# A nanobody against a helical surface of a Burkholderiaceae Fe-S protein

The surface covered by this nanobody consisted of two helical stretches and their connecting loop on an Fe-S protein from Burkholderiaceae. Acidic side chains lay toward both ends of the patch, with small hydroxyl-bearing residues, alanines and leucines between them.

Target sequence: MTTTQDLQQDKETPLDLAFTIERAKTQEPIGSPCTNVCKLDPDSGLCRGCYRSREEIKTFRSLDDAAKRALFDELLARRAANAASAKPRL

Starting nanobody: DVQLQASGGGSVQAGGSLRLSCVASQNISNFVALGWYRQVPGSQRERVALIVGTVITYAGSVEGRFTISRDNAKNSIYLQMNNLKPEDSAVYYCRAESLNPYWGQGTQVTVSS

The two are predicted to dock like this:
């Protein structure tokens, strides 16, 4: 990331999931919970920033508002569970 | 292609209970959203209950009386309906969604006063 394009491209700052969710709820239609962390954890299959699976990312735009809101609650629950253990186990 | 087979409807007196079942032709862990909807003739389908991951939500009119659940081993979604009221009478549809929504064929619930 040190080429001629450095002047046009900054690394996006990682965002807090609770913040992106609250911001998303203020948008119409309901916006993305993306935290600018674009890496899936290979063990869980979940994004390390927003805790969505690949399928959830793909499906998000087609979900209605109730499903999007439920997903936001699920993402926060996944984050809380991850903070309680070094690696999720079920 | 995904097929959903709904069953368990019937007639019951007010205050009674019914348990609806919906069997999917593929693994229900593949879906982002699982739910039950209902429709009376002349109205749009309304959401009754929804599962997304571990989060469950209900329409206010059924909260405390209905319980949605899932059994991944049986590829099944359930709706336990208690303390049924005449206004709960409808065709109940299960739904599973990833990129596309899939609907069950519906099962009639009739609650007489």

Every structure and effect described here was computed, not measured, with each outcome reflecting how a predicted interface was rated. Residues are numbered sequentially along each chain, without an antibody numbering scheme.

In the starting model, V32 of the binder's CDR1 loop rested against target E55, E56, T59 and L63. CDR2 ran along the target helix from A66 to E74, while CDR3 met target K58, T59 and L63. Each variant was compared with its parent, the best design up to that point.

## V32H

With V32H in CDR1, predicted affinity fell sharply. The valine had fitted against target T59 and L63, beside E55 and E56, whereas the histidine variant could not be placed reliably on the target. A larger, more polar ring probably did not suit that space.

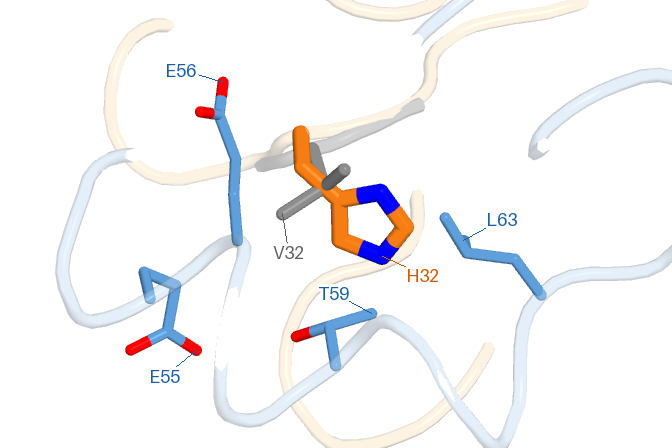
V32H overlaid on the parent's pose, with the old side chain in gray, the new one in orange and target E55, E56, T59 and L63 in blue. These views use one predicted model apiece and draw its polar contacts as dashes; the text goes by what most predictions agree on, which may be fewer bonds.

## V32N+S98Y

V32N+S98Y scored far below the parent. Asparagine put a polar amide in place of the valine's hydrocarbon, and tyrosine enlarged a CDR3 residue whose backbone had hydrogen-bonded to target T59. No dependable complex emerged, and either mutation could have been responsible.

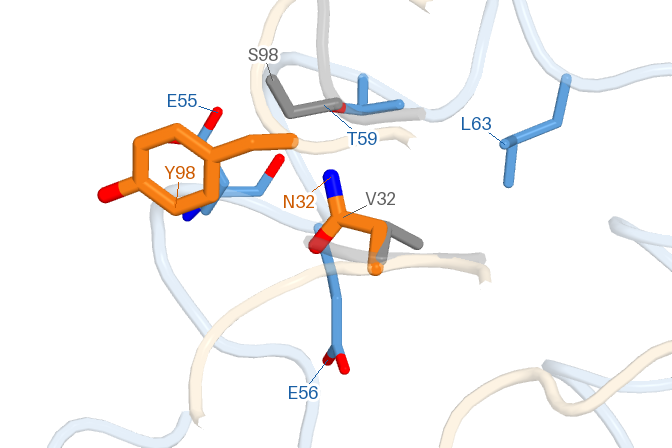
V32N+S98Y superimposed on the parent's pose near target E55, E56, T59 and L63.

## T54G+S98F

T54G+S98F was predicted to be severely damaging. In CDR2, T54 had packed against target E74 and hydrogen-bonded to it through both side chain and backbone. Glycine may have loosened that loop, or phenylalanine may have crowded target T59, but the binding geometry was too uncertain to tell.

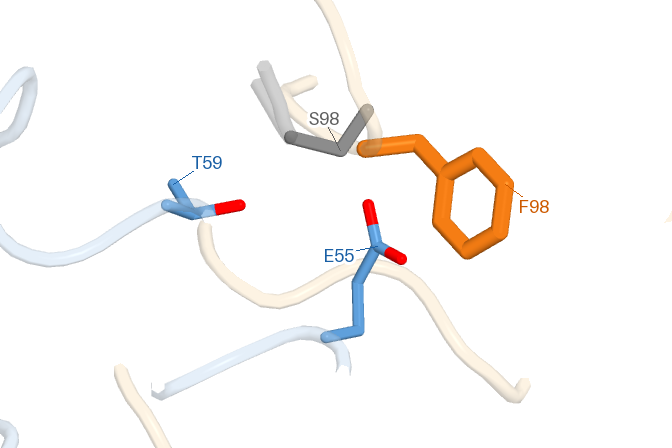
S98F laid over the parent's pose beside target E55 and T59.

## V55R+S98N

Predicted affinity decreased greatly with V55R+S98N. Binder V55, in CDR2, had lain against target A70, D73 and E74. Although arginine can in principle pair with such acidic neighbours, no convincing arrangement was found, and its effect could not be separated from that of the CDR3 asparagine.

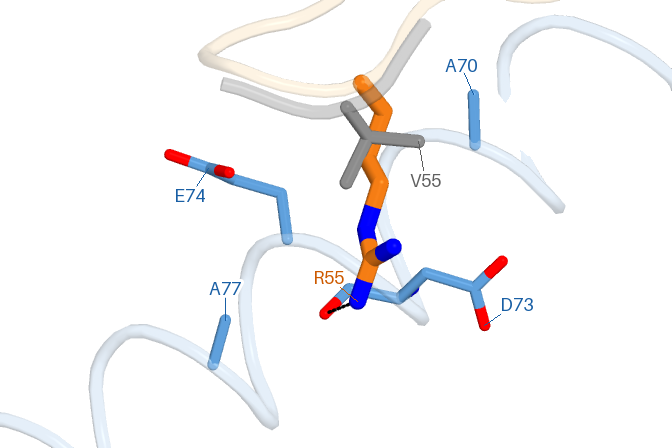
V55R with target A70, D73, E74 and A77.

## T54K

T54K was predicted to be tolerated, scoring about level with the parent, and was not carried forward. Lysine kept the backbone hydrogen bond to target E74 but lost the threonine's side-chain bond and packing, with no salt bridge in their place. Elsewhere, binder S98 gained a hydrogen bond to target E55. The threonine side chain thus seemed replaceable, although that new bond may have offset its loss.

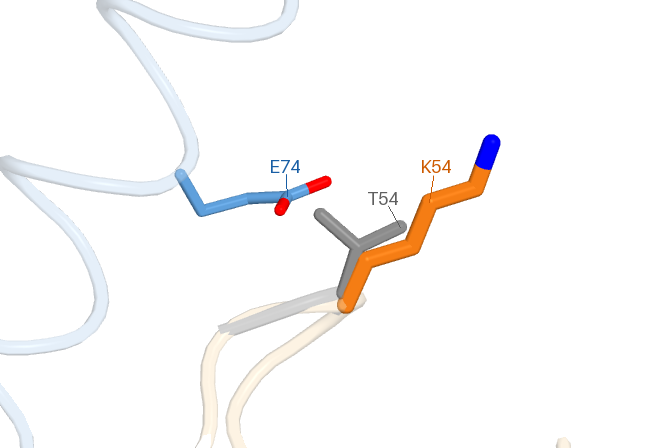
T54K beside target E74.

## V55A+S98N

V55A+S98N brought a large fall in predicted affinity. Alanine offered less surface to target A70, D73 and E74, and the nanobody no longer had a well-defined placement. Because S98N had also accompanied V55R, the asparagine remained as plausible a cause as the missing valine.

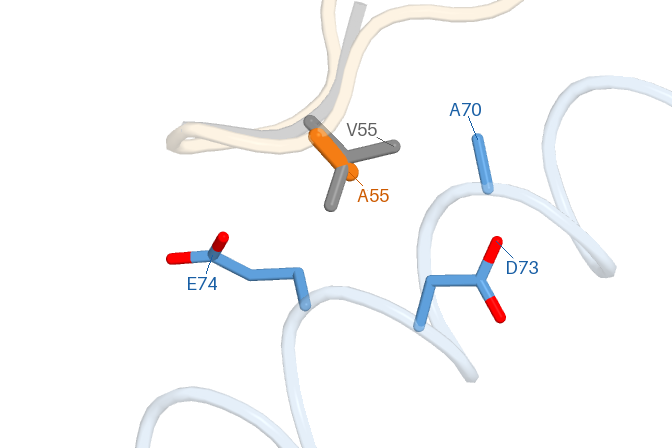
V55A facing target A70, D73 and E74.

## E97Q

Predicted affinity rose with E97Q in CDR3, and this variant became the parent. The glutamate had simply leaned on target L63. Glutamine preserved that contact and added hydrogen bonds to the side chain and backbone of target S62, while the backbone of binder L99 gained a bond to target T59.

The two side chains are nearly the same size, but an amide can donate hydrogen bonds where a carboxylate can only accept them. That difference probably suited S62, and removing a negative charge near an acidic surface may also have helped.

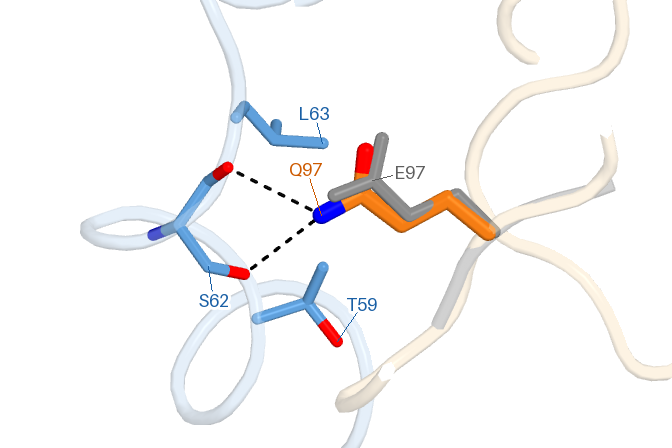
E97Q with target T59, S62 and L63.

## V52I

V52I left predicted affinity essentially unchanged and was not retained. Like valine, isoleucine at this CDR2 position covered target A67, A70 and L71, suggesting room for an extra carbon on that nonpolar patch. Binder R47, in the framework, gained a salt bridge to target D64, while both it and binder L50 lost contact with target A66.

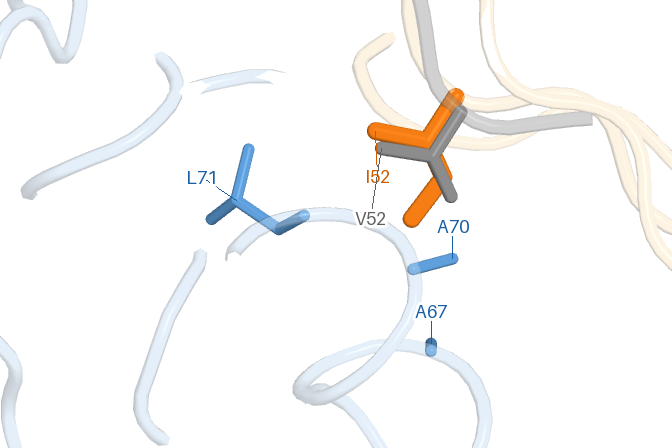
V52I against target A67, A70 and L71.

## V32M

The V32M variant scored far below its parent. Methionine still reached target E56 and L63 but gave up the valine's contacts with E55 and T59. In CDR3, S98 lost its packing against target E55 and L99 its backbone bond to target T59. Hydrophobicity alone appeared insufficient, perhaps because the longer chain disturbed the seating of the neighbouring loop.

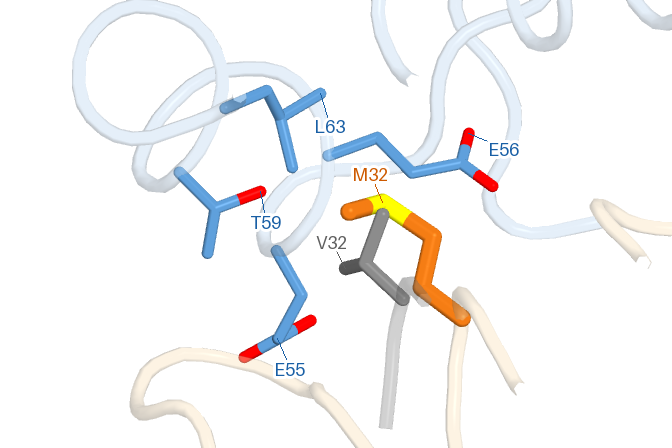
V32M among target E55, E56, T59 and L63.

## V52L+V55N

For V52L+V55N, predicted affinity fell steeply. These CDR2 valines had together covered target A67, A70, L71, D73 and E74. Leucine moved the branch point of one side chain and asparagine made the other polar. Either might have spoiled the fit to the helix, but there was no trustworthy model to show how.

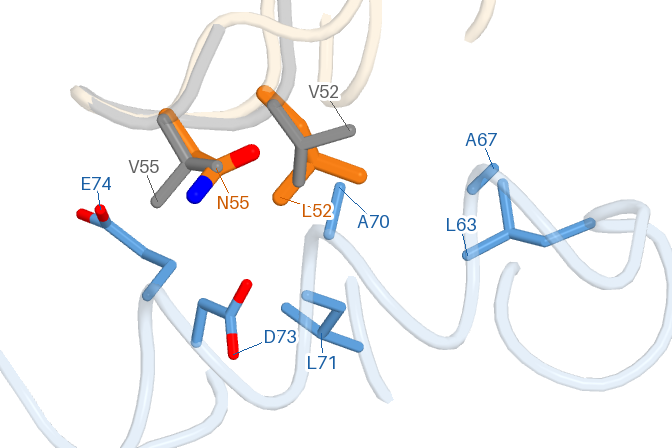
V52L+V55N with target L63, A67, A70, L71, D73 and E74.

## V55A+L99F

V55A+L99F was predicted to be highly damaging. Alanine held on to target A70 but no longer reached D73 or E74. In CDR3, phenylalanine only grazed the surface, without the backbone bonds that L99 had made to target T59 and S62. Binder V52 also parted from target A67, and binder S98 from target E55. With both loops losing contacts, neither mutation could be singled out.

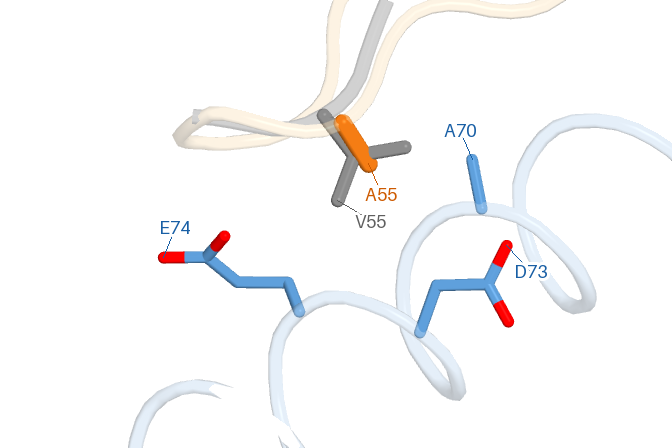
V55A next to target A70, D73 and E74.

## S98T+L99W

Predicted affinity decreased with S98T+L99W. Both new residues sat loosely over target E55, T59 and S62, lacking the earlier backbone hydrogen bonds, and binder Q97 lost its bond to the S62 backbone. A new salt bridge from binder R95 to target D64 did not compensate. The added bulk may have kept CDR3 from approaching the helix closely.

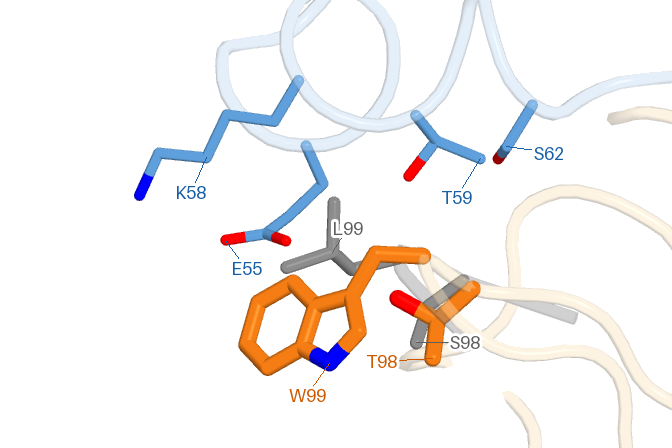
S98T+L99W near target E55, K58, T59 and S62.

## V32Y

V32Y lowered predicted affinity drastically. The valine's packing against target E55, E56, T59 and L63 gave way to an uncertain binding mode. Together with histidine, methionine and the paired asparagine mutation, tyrosine pointed to a site suited to a side chain both compact and nonpolar.

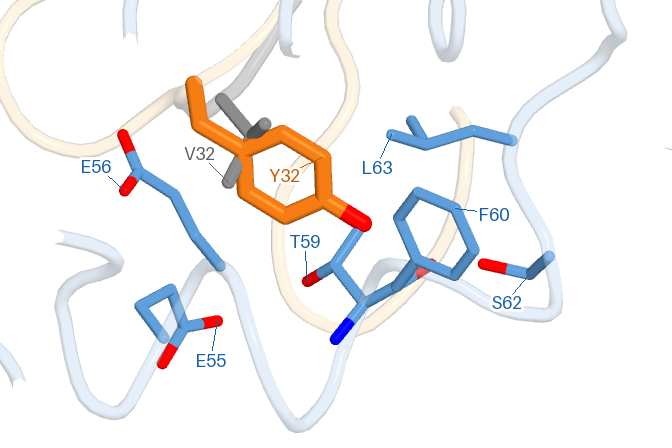
V32Y overlaid on the parent's pose with target E55, E56, T59, F60, S62 and L63.

## T57G+L99I

T57G+L99I scored on a par with the parent, which stayed in place. Binder T57, in CDR2, had only brushed target A70, so glycine had little contact to lose. Isoleucine preserved the backbone bonds from position 99 to target T59 and S62 and also packed against K58. An aliphatic residue there seemed more compatible with those bonds than an aromatic one, though none was tested alone.

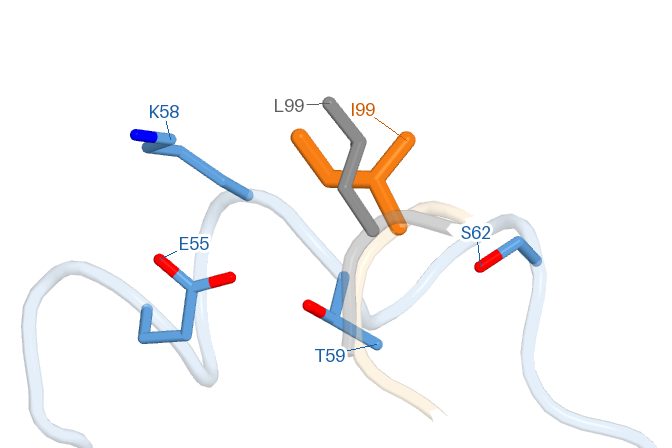
L99I beside target E55, K58, T59 and S62.

## V52N

With V52N, predicted affinity decreased steeply. The valine had covered the hydrocarbon side chains of target A67, A70 and L71, and the variant yielded no reliable complex. Burying an amide there would probably strip it of water without supplying hydrogen-bond partners, a cost that isoleucine had not incurred.

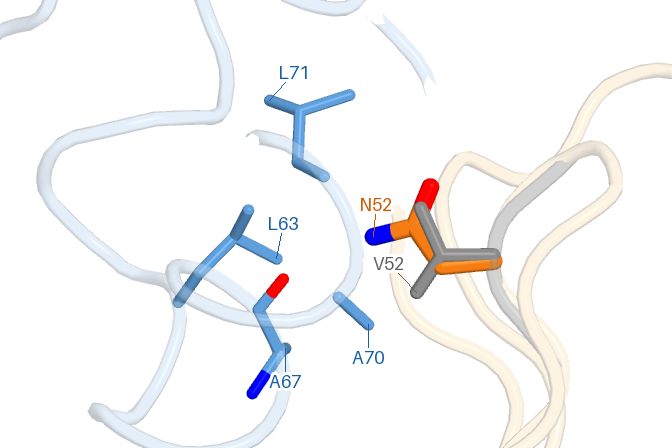
V52N superimposed on the parent's pose near target L63, A67, A70 and L71.

## R95F+S98R

The CDR3 pair R95F+S98R was predicted to be tolerated, with no clear gain, and was not adopted. Phenylalanine removed only a marginal contact with target D64. Arginine at 98 still lay against target E55, without a salt bridge, but lost the backbone bond to T59. Binder Q97 gained packing against T59, while binder V52 lost target A67. In this parent, position 98 could evidently accommodate a long side chain.

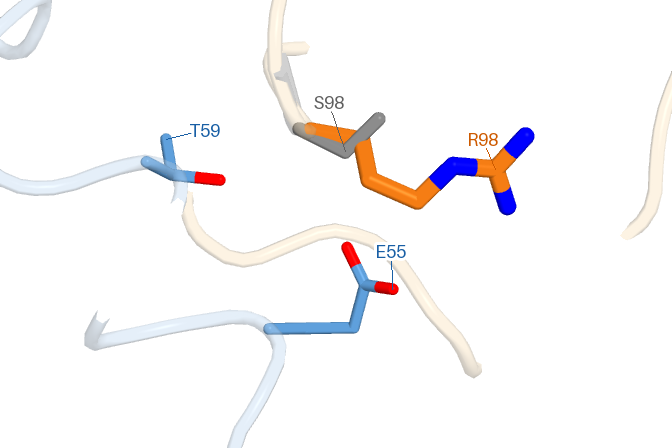
S98R with target E55 and T59.

## G53E

G53E scored far below the parent. This CDR2 glycine had made only glancing contact with target E74. Glutamate packed against E74 but brought its negative charge close to target E56. Repulsion was the likely cost, possibly compounded by the loss of glycine's backbone freedom.

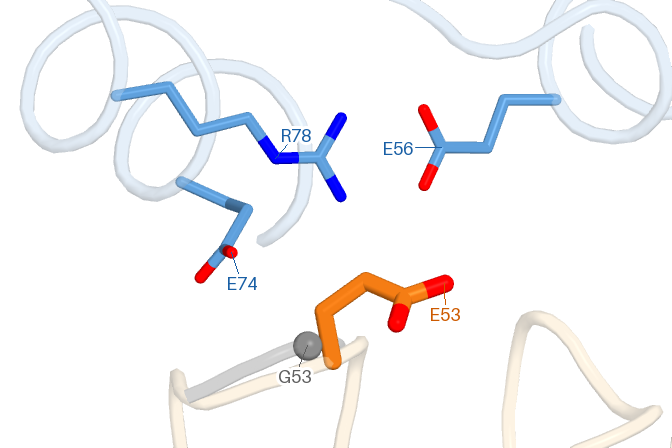
G53E among target E56, E74 and R78.

## L50M+S98I

L50M+S98I was predicted to be advantageous, and both mutations were kept. Methionine in CDR2 covered target A66 and A67 as leucine had, although binder R47 lost its contact with A66. Isoleucine at 98 stayed against target E55 without the backbone bond to T59, while binder Q97 gained packing against target T59 and binder L99 against target K58. Closer CDR3 packing may have outweighed the lost bond, or flexible methionine may have fitted the alanines better, since neither mutation was examined separately.

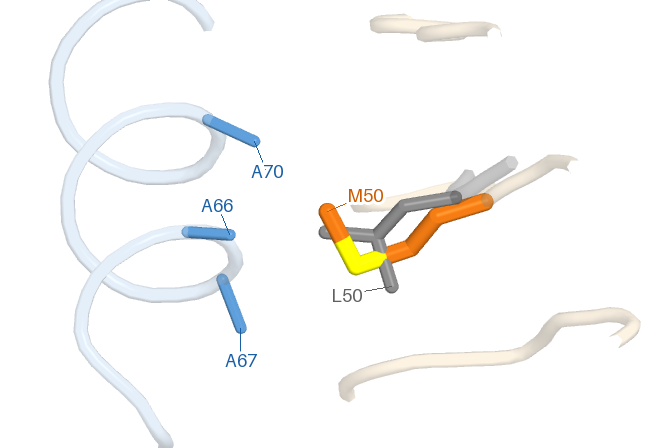
L50M against target A66, A67 and A70.

## The final design: L50M+E97Q+S98I

The best design overall carried L50M+E97Q+S98I. It scored far above the starting nanobody, and its interface was predicted with moderate confidence.

Final nanobody: DVQLQASGGGSVQAGGSLRLSCVASQNISNFVALGWYRQVPGSQRERVAMIVGTVITYAGSVEGRFTISRDNAKNSIYLQMNNLKPEDSAVYYCRAQILNPYWGQGTQVTVSS

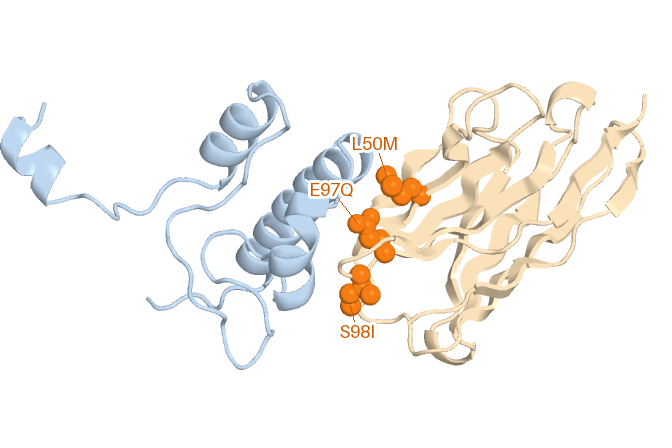
The whole final complex, with the target in pale blue, the binder in pale orange and the side chains changed by L50M+E97Q+S98I as orange spheres.

## What the predictions favored on this target

The predictions favored compact hydrocarbon side chains at the centre of the interface. Binder position 32 did best with valine against target T59 and L63, and position 52 accepted the β-branched valine or isoleucine over target A67, A70 and L71. Valine also remained the best-supported choice at binder position 55, although it was never changed alone. Leucine or methionine at 50 covered target A66 and A67.

Polar recognition rested on glutamine at binder position 97, bonded to target S62, and on backbone bonds from position 99 to target T59 and S62, which persisted with leucine or isoleucine. Position 54 held target E74 through its backbone with either threonine or lysine. Position 98 accommodated serine, arginine or isoleucine against target E55, with isoleucine appearing alongside M50 in the best design.

The predictions disfavored larger or polar residues at binder position 32, asparagine at 52 and negative charge at 53 or 97. Aromatic residues at 99 were also suspect, on the evidence of paired mutations. Variants that gained a salt bridge to target D64 showed no net benefit, so close nonpolar fit and neutral hydrogen bonds appeared to suit this surface better than added charge pairing.